The target is flavodoxin from Treponema.

Target sequence: MEDTVIIYYSLDGNTDHVARCIAEKTGAKLVRLETKRAYPRKGFKKFFIGGRDALFGARPELKASFPDLAPFGNIVIGTPVWASRPSPAINTFLRRAKLDGKRIALFACSGGGQAKTCLDKMEALLTGNEILCRASFVNPAFKRGKTIDDAIDEIISALSD

Starting binder: MAEEIAEKFIEKVKENPGNPEKIYELLKEAEAIAKELGMSLEEFEDIVIELYGKKAEDLIEESAGFSD

Here is the predicted structure of the unmutated complex.
Amino acid sequence: MEDTVIIYYSLDGNTDHVARCIAEKTGAKLVRLETKRAYPRKGFKKFFIGGRDALFGARPELKASFPDLAPFGNIVIGTPVWASRPSPAINTFLRRAKLDGKRIALFACSGGGQAKTCLDKMEALLTGNEILCRASFVNPAFKRGKTIDDAIDEIISALSD
Amino acid sequence: MAEEIAEKFIEKVKENPGNPEKIYELLKEAEAIAKELGMSLEEFEDIVIELYGKKAEDLIEESAGFSD
Repeated sequence: MEDTVIIYYSLDGNTDHVARCIAEKTGAKLVRLETKRAYPRKGFKKFFIGGRDALFGARPELKASFPDLAPFGNIVIGTPVWASRPSPAINTFLRRAKLDGKRIALFACSGGGQAKTCLDKMEALLTGNEILCRASFVNPAFKRGKTIDDAIDEIISALSD
Repeated sequence: MAEEIAEKFIEKVKENPGNPEKIYELLKEAEAIAKELGMSLEEFEDIVIELYGKKAEDLIEESAGFSD
């Protein structure tokens, strides 16, 4: 799928795993977002600083600009769930990209909590686009198997019409 | 003292499953109390882990609705 780009953020590898699986099966372009100031990866400060920024809708500066999205009709957007919200990097992307007229697939990775609120909040920032599907994964890098593969295949199927 | 505060902190985490707003409030309170005692949040975390092991982190992660 040459007209498909995967935009994602990943701190601990779960979202990266799903994004790479989709790219492997489709040939889609991968764009991993990184924040200029890295979020803590361990300890209570991970939840304190990351949770604070997610809850309050922070828009951290990205380390590099994302590419021109005009050539891509299909956009896959992936995020970890932080405090029931998309990650702050994805919030920055959604606010800056001003996507319109795109076909969009969403996915969210969690440690066991609900992803619905996270996906709803992402979708609310994407009015003017067609939402092809929404998927959630629980620890997909650590719980690899048929259920994860089927959900990835559903995303790929939606991208193909 | 610090140990009693750590015990109360983890009890409140257990009482609030899947509640990221409350977990943020608890962490904010813990950081403030640790500061009053002359320690960092990281030093407070060390006390919690000494008393309850690494599963204390797992409890907080689960309650905060956080992902990797």

Every structure and outcome here is computed, from comparisons of predicted interfaces, rather than measured.

Round 1: what do I60L and G65N do? The binder's Ile60 rests against target Phe44 and Phe47, while Gly65, in its tail, shares a backbone hydrogen bond with target Ala83.

Result: the modelled interface improves, and this becomes the running best. Leu60 keeps the same partners. Asn65 adds hydrogen bonds to target Ser84 and the Gln114 backbone and touches Gly113. That may anchor the tail, though either mutation could be responsible.

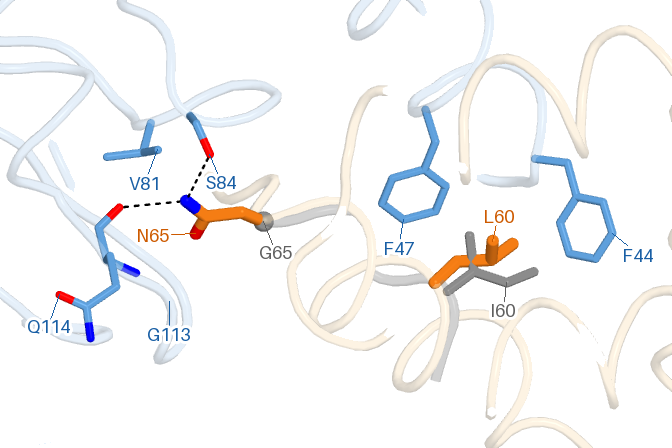
G65N and I60L, with old side chains gray, new ones orange, and target residues including Phe44, Phe47, Ser84 and Gln114 blue. In every panel, a dashed line is a polar contact in that particular model; some don't hold up in repeat predictions, and the text doesn't count them.

Round 2: how do E21I and E57S fare? Binder Glu21 touches target Leu55 and forms a salt bridge with Arg85; binder Glu57 does likewise with Phe47 and Lys46.

Result: the variant scores below the running best. Ile21 still meets target Leu55, but Ser57 only grazes Phe47. Losing the salt bridges probably hurts, although binder Glu61 takes over the pairing with Lys46.

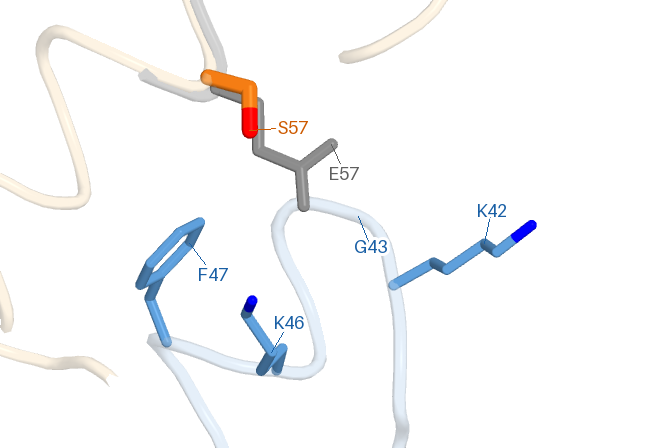
E57S beside target Lys46 and Phe47.

Round 3: what about N65S and S67Q? Binder Asn65 bonds to target Ala83, Ser84 and Gln114. Nearby, Ser67 touches target Ser110 and hydrogen-bonds with Val81, Trp82 and Gly111.

Result: the pair is predicted to be deleterious. The bonds made by the binder's backbone at both positions survive, but the side-chain bonds to target Ser84, Gln114 and Gly111 disappear. Polarity alone seems insufficient without the appropriate reach.

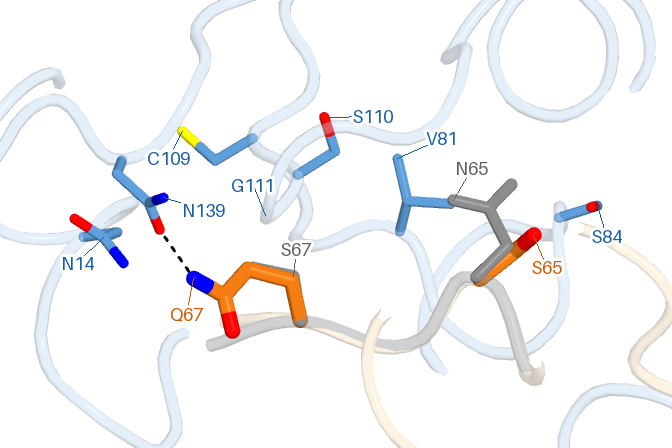
N65S and S67Q near target Val81, Ser84, Ser110 and Gly111.

Round 4: what happens with E50K and D68G? Binder Glu50 has no lasting target contact. The terminal Asp68 hydrogen-bonds along the target's Ser10 to Thr15 stretch, close to the negatively charged Asp12.

Result: this design is expected to be a stronger binder, and both mutations carry forward. Gly68 makes backbone hydrogen bonds with target Leu11 and Asp12, while Lys50 stays out of contact. Relief of charge repulsion plausibly outweighs the lost bonds, but a longer-range contribution from E50K cannot be excluded.

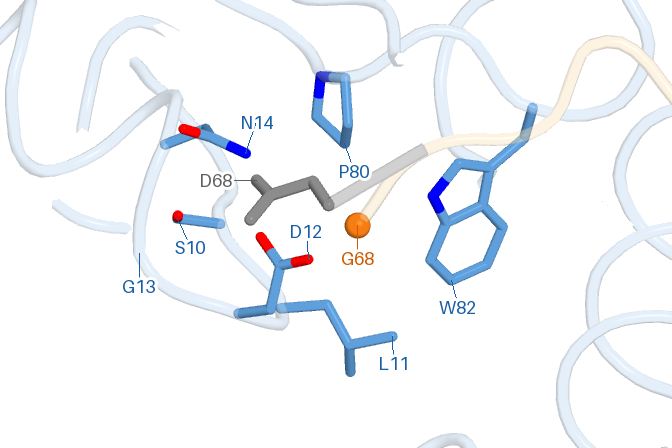
D68G against target Ser10, Leu11, Asp12, Gly13 and Asn14.

Round 5: how do E45L and G68K compare? Binder Glu45 lies against target Gly43 and Phe44, hydrogen-bonding to the latter's backbone. Gly68 holds the backbone of target Leu11 and Asp12.

Result: the modelled interface deteriorates sharply. Leu45 touches target Phe44, but its side chain cannot hydrogen-bond. Lys68 gives up its partners for a backbone bond to target Lys46, and binder Tyr24 shifts away from target Phe48 and Phe56. Losing these anchors may let the binder slip.

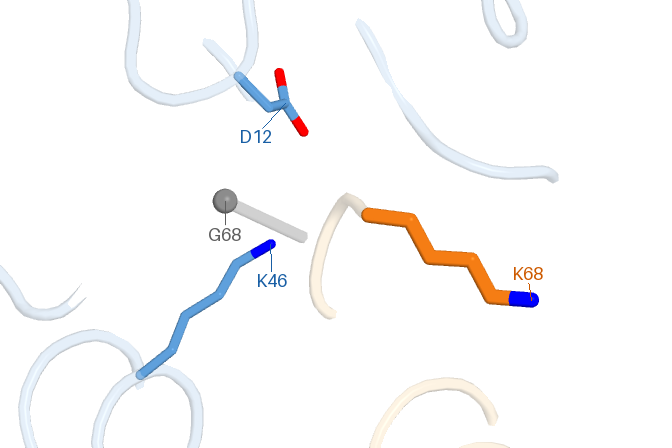
G68K with target Asp12 and Lys46, the old binder superimposed on the new pose.

Round 6: what comes of K28Y and E57Y? Binder Lys28 leans on target Phe48, and Glu57 touches target Phe47 while pairing with Lys46.

Result: the variant scores above the running best and replaces it. Tyr28 stays with target Phe48, while Tyr57 trades its old partners for target Gly43 and Phe44. Aromatic rings probably suit this phenylalanine-rich surface, though the two contributions cannot be separated.

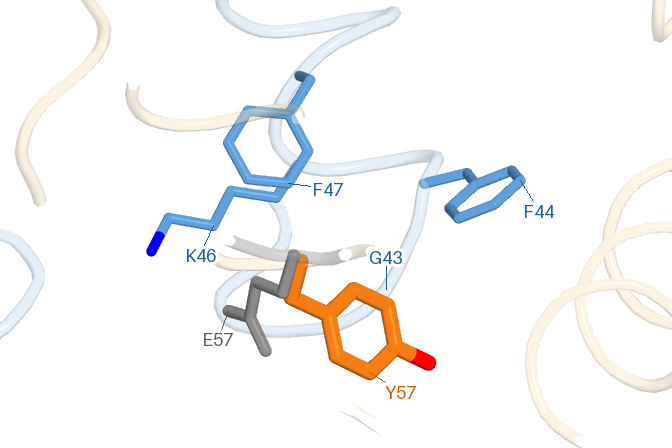
E57Y among target Gly43, Phe44, Lys46 and Phe47.

Round 7: what is the effect of F9L and F66W? Binder Phe9 touches target Phe44, and Phe66 nestles among target Lys46, Phe47, Gly50, Gly51 and Trp82.

Result: a much weaker binder is expected. Leu9 no longer reliably reaches the target. Trp66 loses target Gly51 and gains a backbone bond to Gly111, while binder Tyr24 changes partners. Leucine may be too short, tryptophan too bulky, or both.

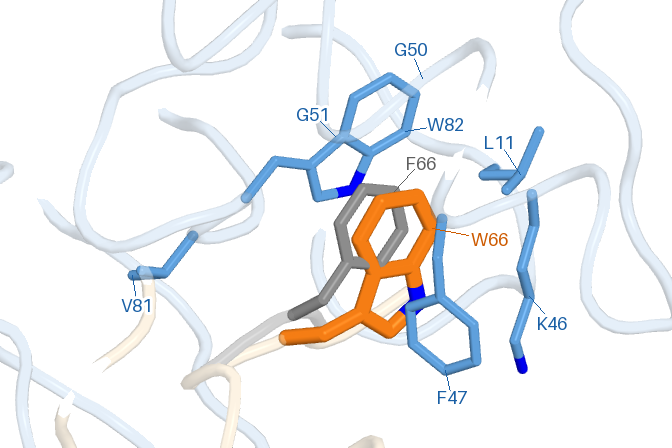
F66W with target Lys46, Phe47, Gly50, Gly51 and Trp82.

Round 8: where do E42P and E61N lead? Binder Glu42 forms a salt bridge with target Lys45, and Glu61 sits against target Phe47.

Result: the design scores far below the running best. Pro42 loses contact, while Asn61 keeps target Phe47 and hydrogen-bonds to Lys46. Besides removing the salt bridge, proline restricts the backbone and might disturb the binder's third helix.

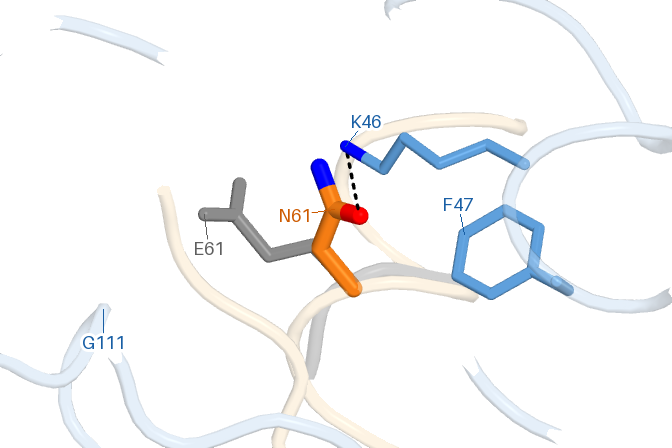
E61N near target Lys46, Phe47 and Gly111.

Round 9: what about E21Y and L60K? Binder Glu21 meets target Leu55 and Arg85, while Leu60 lies against target Phe44 and Phe47.

Result: the pair is predicted to be strongly deleterious. The binder cannot be placed reliably, so there are no new contacts to interpret. Putting a charged lysine against hydrophobic rings is one plausible cause.

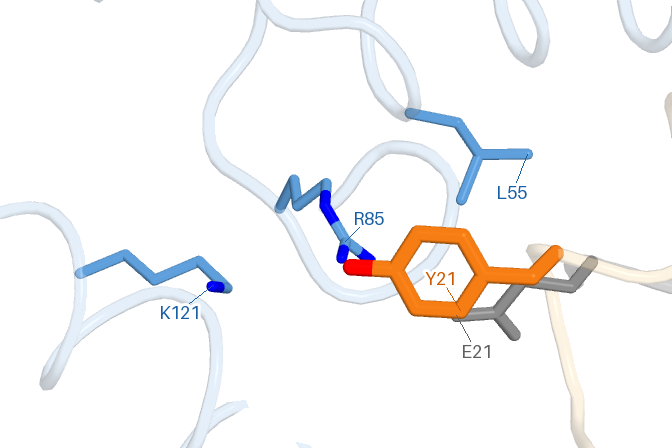
E21Y with target Leu55, Arg85 and Lys121, the variant superimposed on the earlier design's pose.

Round 10: how do L27M and N65W fare? Binder Leu27 touches target Phe44, Phe47 and Phe48, and Asn65 bonds to target Ala83, Ser84 and Gln114.

Result: the modelled interface deteriorates greatly. Met27 keeps its partners, whereas Trp65 rests on target Ser84 with no hydrogen bond to it or to Gln114. Those losses are the likelier explanation, although binder Tyr24 also loses target Phe48 and Leu55.

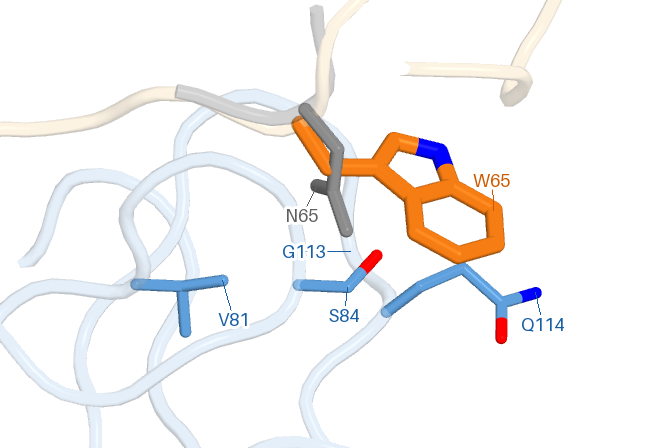
N65W beside target Val81, Ser84, Gly113 and Gln114.

Round 11: what do F66E and G68V change? Binder Phe66 fills the space between target Trp82 and the helix carrying Phe47, while Gly68 bonds to target Leu11 and Asp12.

Result: this is expected to be a far weaker binder. Glu66 merely brushes target Gly111 and Gly112, Val68 finds no stable partner, and binder Asn65 loses its bonds to target Ala83 and Ser84. Swapping a hydrophobic ring for a charge probably helps dislodge the tail.

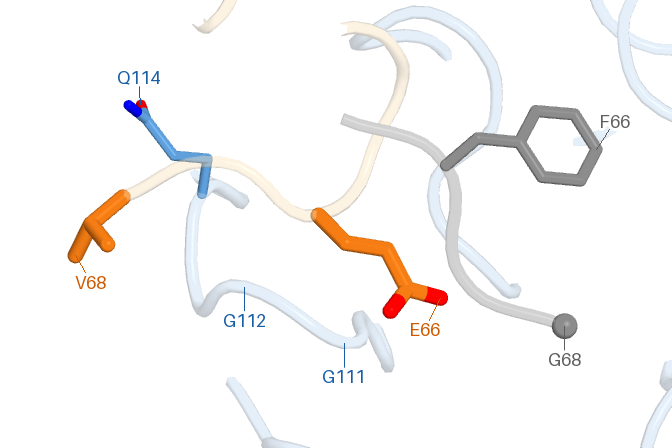
F66E and G68V with target Gly111, Gly112 and Gln114, the old binder superimposed on the new pose.

Round 12: what follows from S67I and G68Y? Binder Ser67 touches target Ser110 and bonds through its backbone to Val81 and Trp82. Gly68 holds target Leu11 and Asp12.

Result: the variant scores below the running best. The backbone bonds remain, Ile67 adds contacts including target Pro80 and Asn139, and Tyr68 touches target Asp12 and hydrogen-bonds to Lys46. These contacts do not explain the decline.

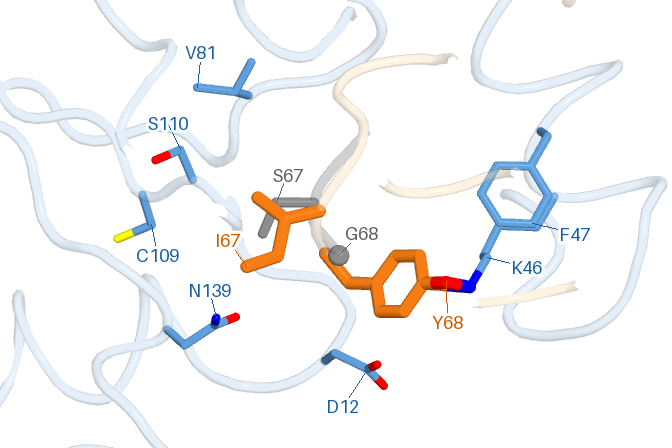
S67I and G68Y among target Asp12, Lys46, Val81, Ser110 and Asn139.

Round 13: how do E31Q and E45S compare? Binder Glu31 touches target Phe48, and Glu45 meets target Gly43 and bonds to the Phe44 backbone.

Result: the change is predicted to be deleterious. Gln31 retains its contact, but Ser45 only touches target Phe44, without the hydrogen bond. That residue begins a target helix, where exposed backbone NH groups favor an acidic partner, which may explain glutamate's value.

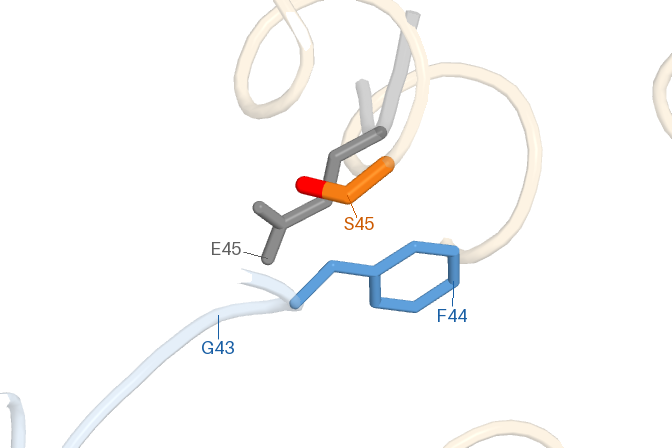
E45S beside target Gly43 and Phe44.

Round 14: what happens with E45D and F66Y? Binder Glu45 bonds to the target's Phe44 backbone, and Phe66 contacts target Lys46, Phe47, Gly50, Gly51 and Trp82.

Result: the design scores far below the running best, conservative as both mutations are. Asp45 loses the hydrogen bond, perhaps for lack of reach. Tyr66 bonds to the target's Lys46 backbone but loses Gly50, suggesting that even a hydroxyl alters the fit.

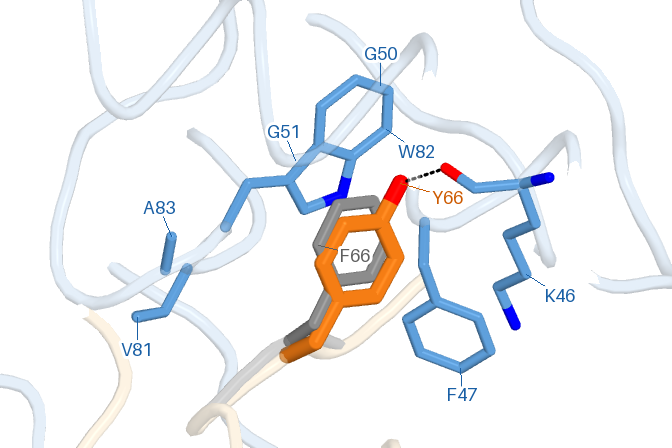
F66Y with target Lys46, Phe47, Gly50, Gly51 and Trp82.

Round 15: what if E45S comes with A64M? Binder Glu45 engages target Gly43 and Phe44, while Ala64 only skims target Ala83 and Ser84.

Result: a weaker binder is expected. Met64 reaches target Phe47 and Gly51, but Ser45 again lacks the hydrogen bond. Binder Glu42 picks up bonds to the backbone of target Phe44 and Lys45 while losing its salt bridge. The gains apparently fail to cover the losses.

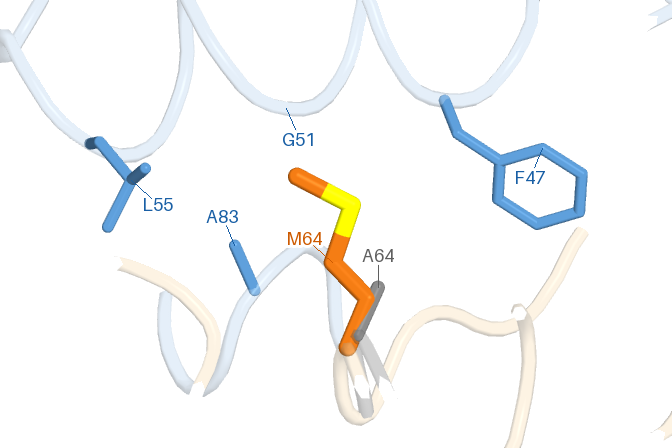
A64M near target Phe47, Gly51, Leu55 and Ala83.

Round 16: what do Y28I and Y57E do? Binder Tyr28 lies against target Phe48, and Tyr57 against target Gly43 and Phe44.

Result: the modelled interface deteriorates. Ile28 still touches target Phe48, and the restored Glu57 regains target Phe47 and its salt bridge with Lys46. As in round 6, the tyrosines together seem to offer more than that charge pair.

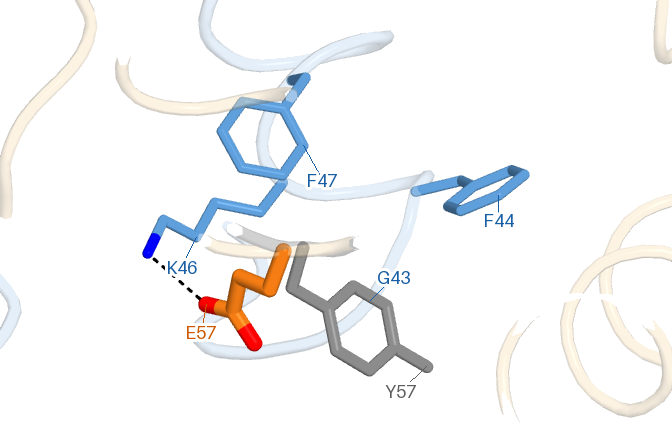
Y57E among target Gly43, Phe44, Lys46 and Phe47.

Round 17: how about F9M and N65L? Binder Phe9 touches target Phe44, and the Asn65 side chain bonds to target Ser84 and Gln114.

Result: the pair is predicted to be highly deleterious. Met9 hardly reaches target Phe44. Leu65 keeps the backbone bonds and touches target Gln114, but cannot reproduce asparagine's side-chain bonds despite its similar size. Either loss could matter, and binder Tyr24 shifts again.

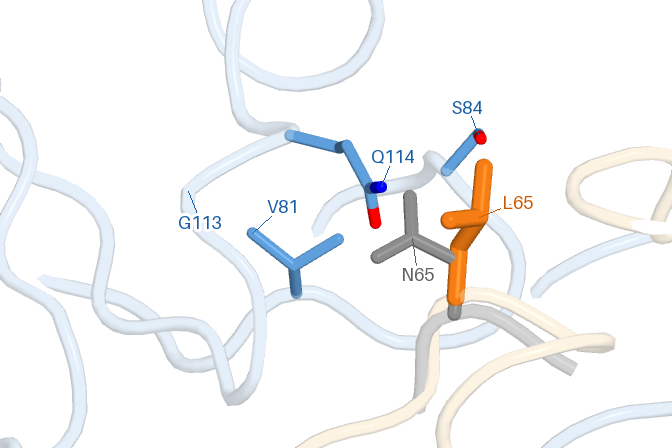
N65L beside target Val81, Ser84, Gly113 and Gln114.

Round 18: what comes of A64L and N65W? Binder Ala64 lightly brushes target Ala83 and Ser84, while Asn65 hydrogen-bonds with both and with Gln114.

Result: the variant scores far below the running best. Leu64 meets target Phe47, and Trp65 touches target Ser84 and Gly113 but loses its hydrogen bonds. Once more, bulk seems a poor substitute for asparagine's polar contacts.

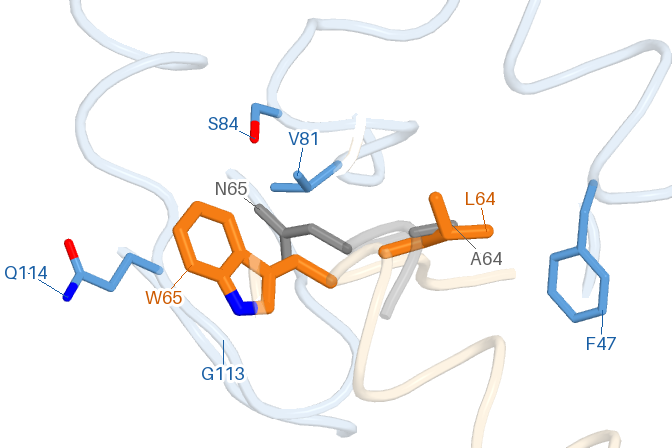
A64L and N65W with target Phe47, Ser84, Gly113 and Gln114.

Round 19: what is the effect of E42Q and S67M? Binder Glu42 pairs with target Lys45, while Ser67 touches target Ser110 and bonds to Val81 and Trp82.

Result: the change is predicted to be roughly neutral, and the running best stays. Gln42 loses contact, while Met67 keeps the backbone bonds and also reaches target Asn14, Cys109 and Asn139. The effects may cancel, or both may be small.

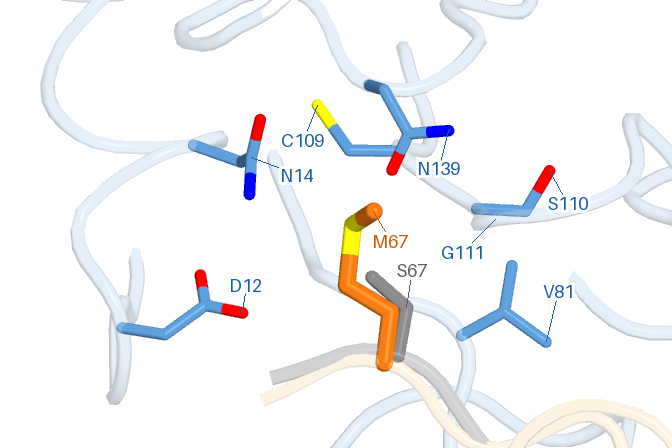
S67M among target Asn14, Val81, Cys109, Ser110 and Asn139.

The overall best is the round 6 design, carrying K28Y, E50K, E57Y, I60L, G65N and D68G. It scores far above the start, and its interface is predicted with confidence.

Final binder: MAEEIAEKFIEKVKENPGNPEKIYELLYEAEAIAKELGMSLEEFEDIVIKLYGKKAYDLLEESANFSG

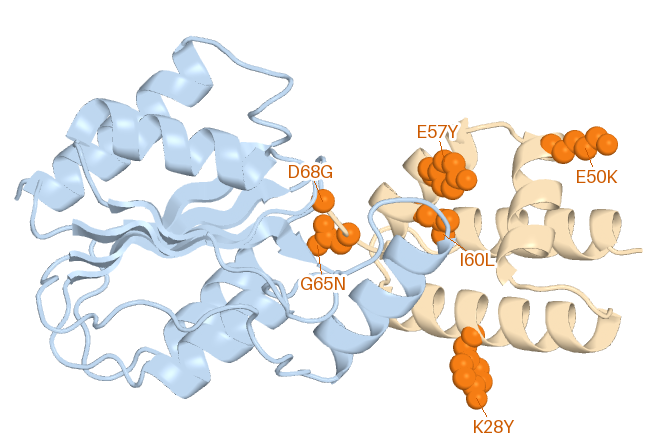
The final complex, with the target pale blue, the binder pale orange and side chains that differ from the start as orange spheres.

What does this target want? Because mutations came in pairs, preferences at single positions are inferences. The predictions favor hydrophobic and aromatic cover for target Phe44, Phe47, Phe48 and Leu55, supplied by binder Phe9, Tyr24, Leu27, Tyr28, Tyr57 and Leu60. Many of the largest declines coincide with binder Tyr24 leaving target Phe48. At the edges, they favor binder Glu45, long enough to hydrogen-bond to the start of the target's helix, and probably Glu21 opposite target Arg85.

In the binder's tail, the predictions favor Asn65 for its side-chain hydrogen bonds, Phe66 for a plain aromatic ring beside target Trp82, and a small, uncharged Gly68 near target Asp12. Position 67 keeps its backbone bonds with every side chain tried, although no replacement for serine came with an improvement. They argue against replacing binder Phe9 with a smaller side chain, removing glutamate from 45, putting a charge at 60, making 65 hydrophobic, enlarging or adding polarity to 66, and placing bulk or charge at 68.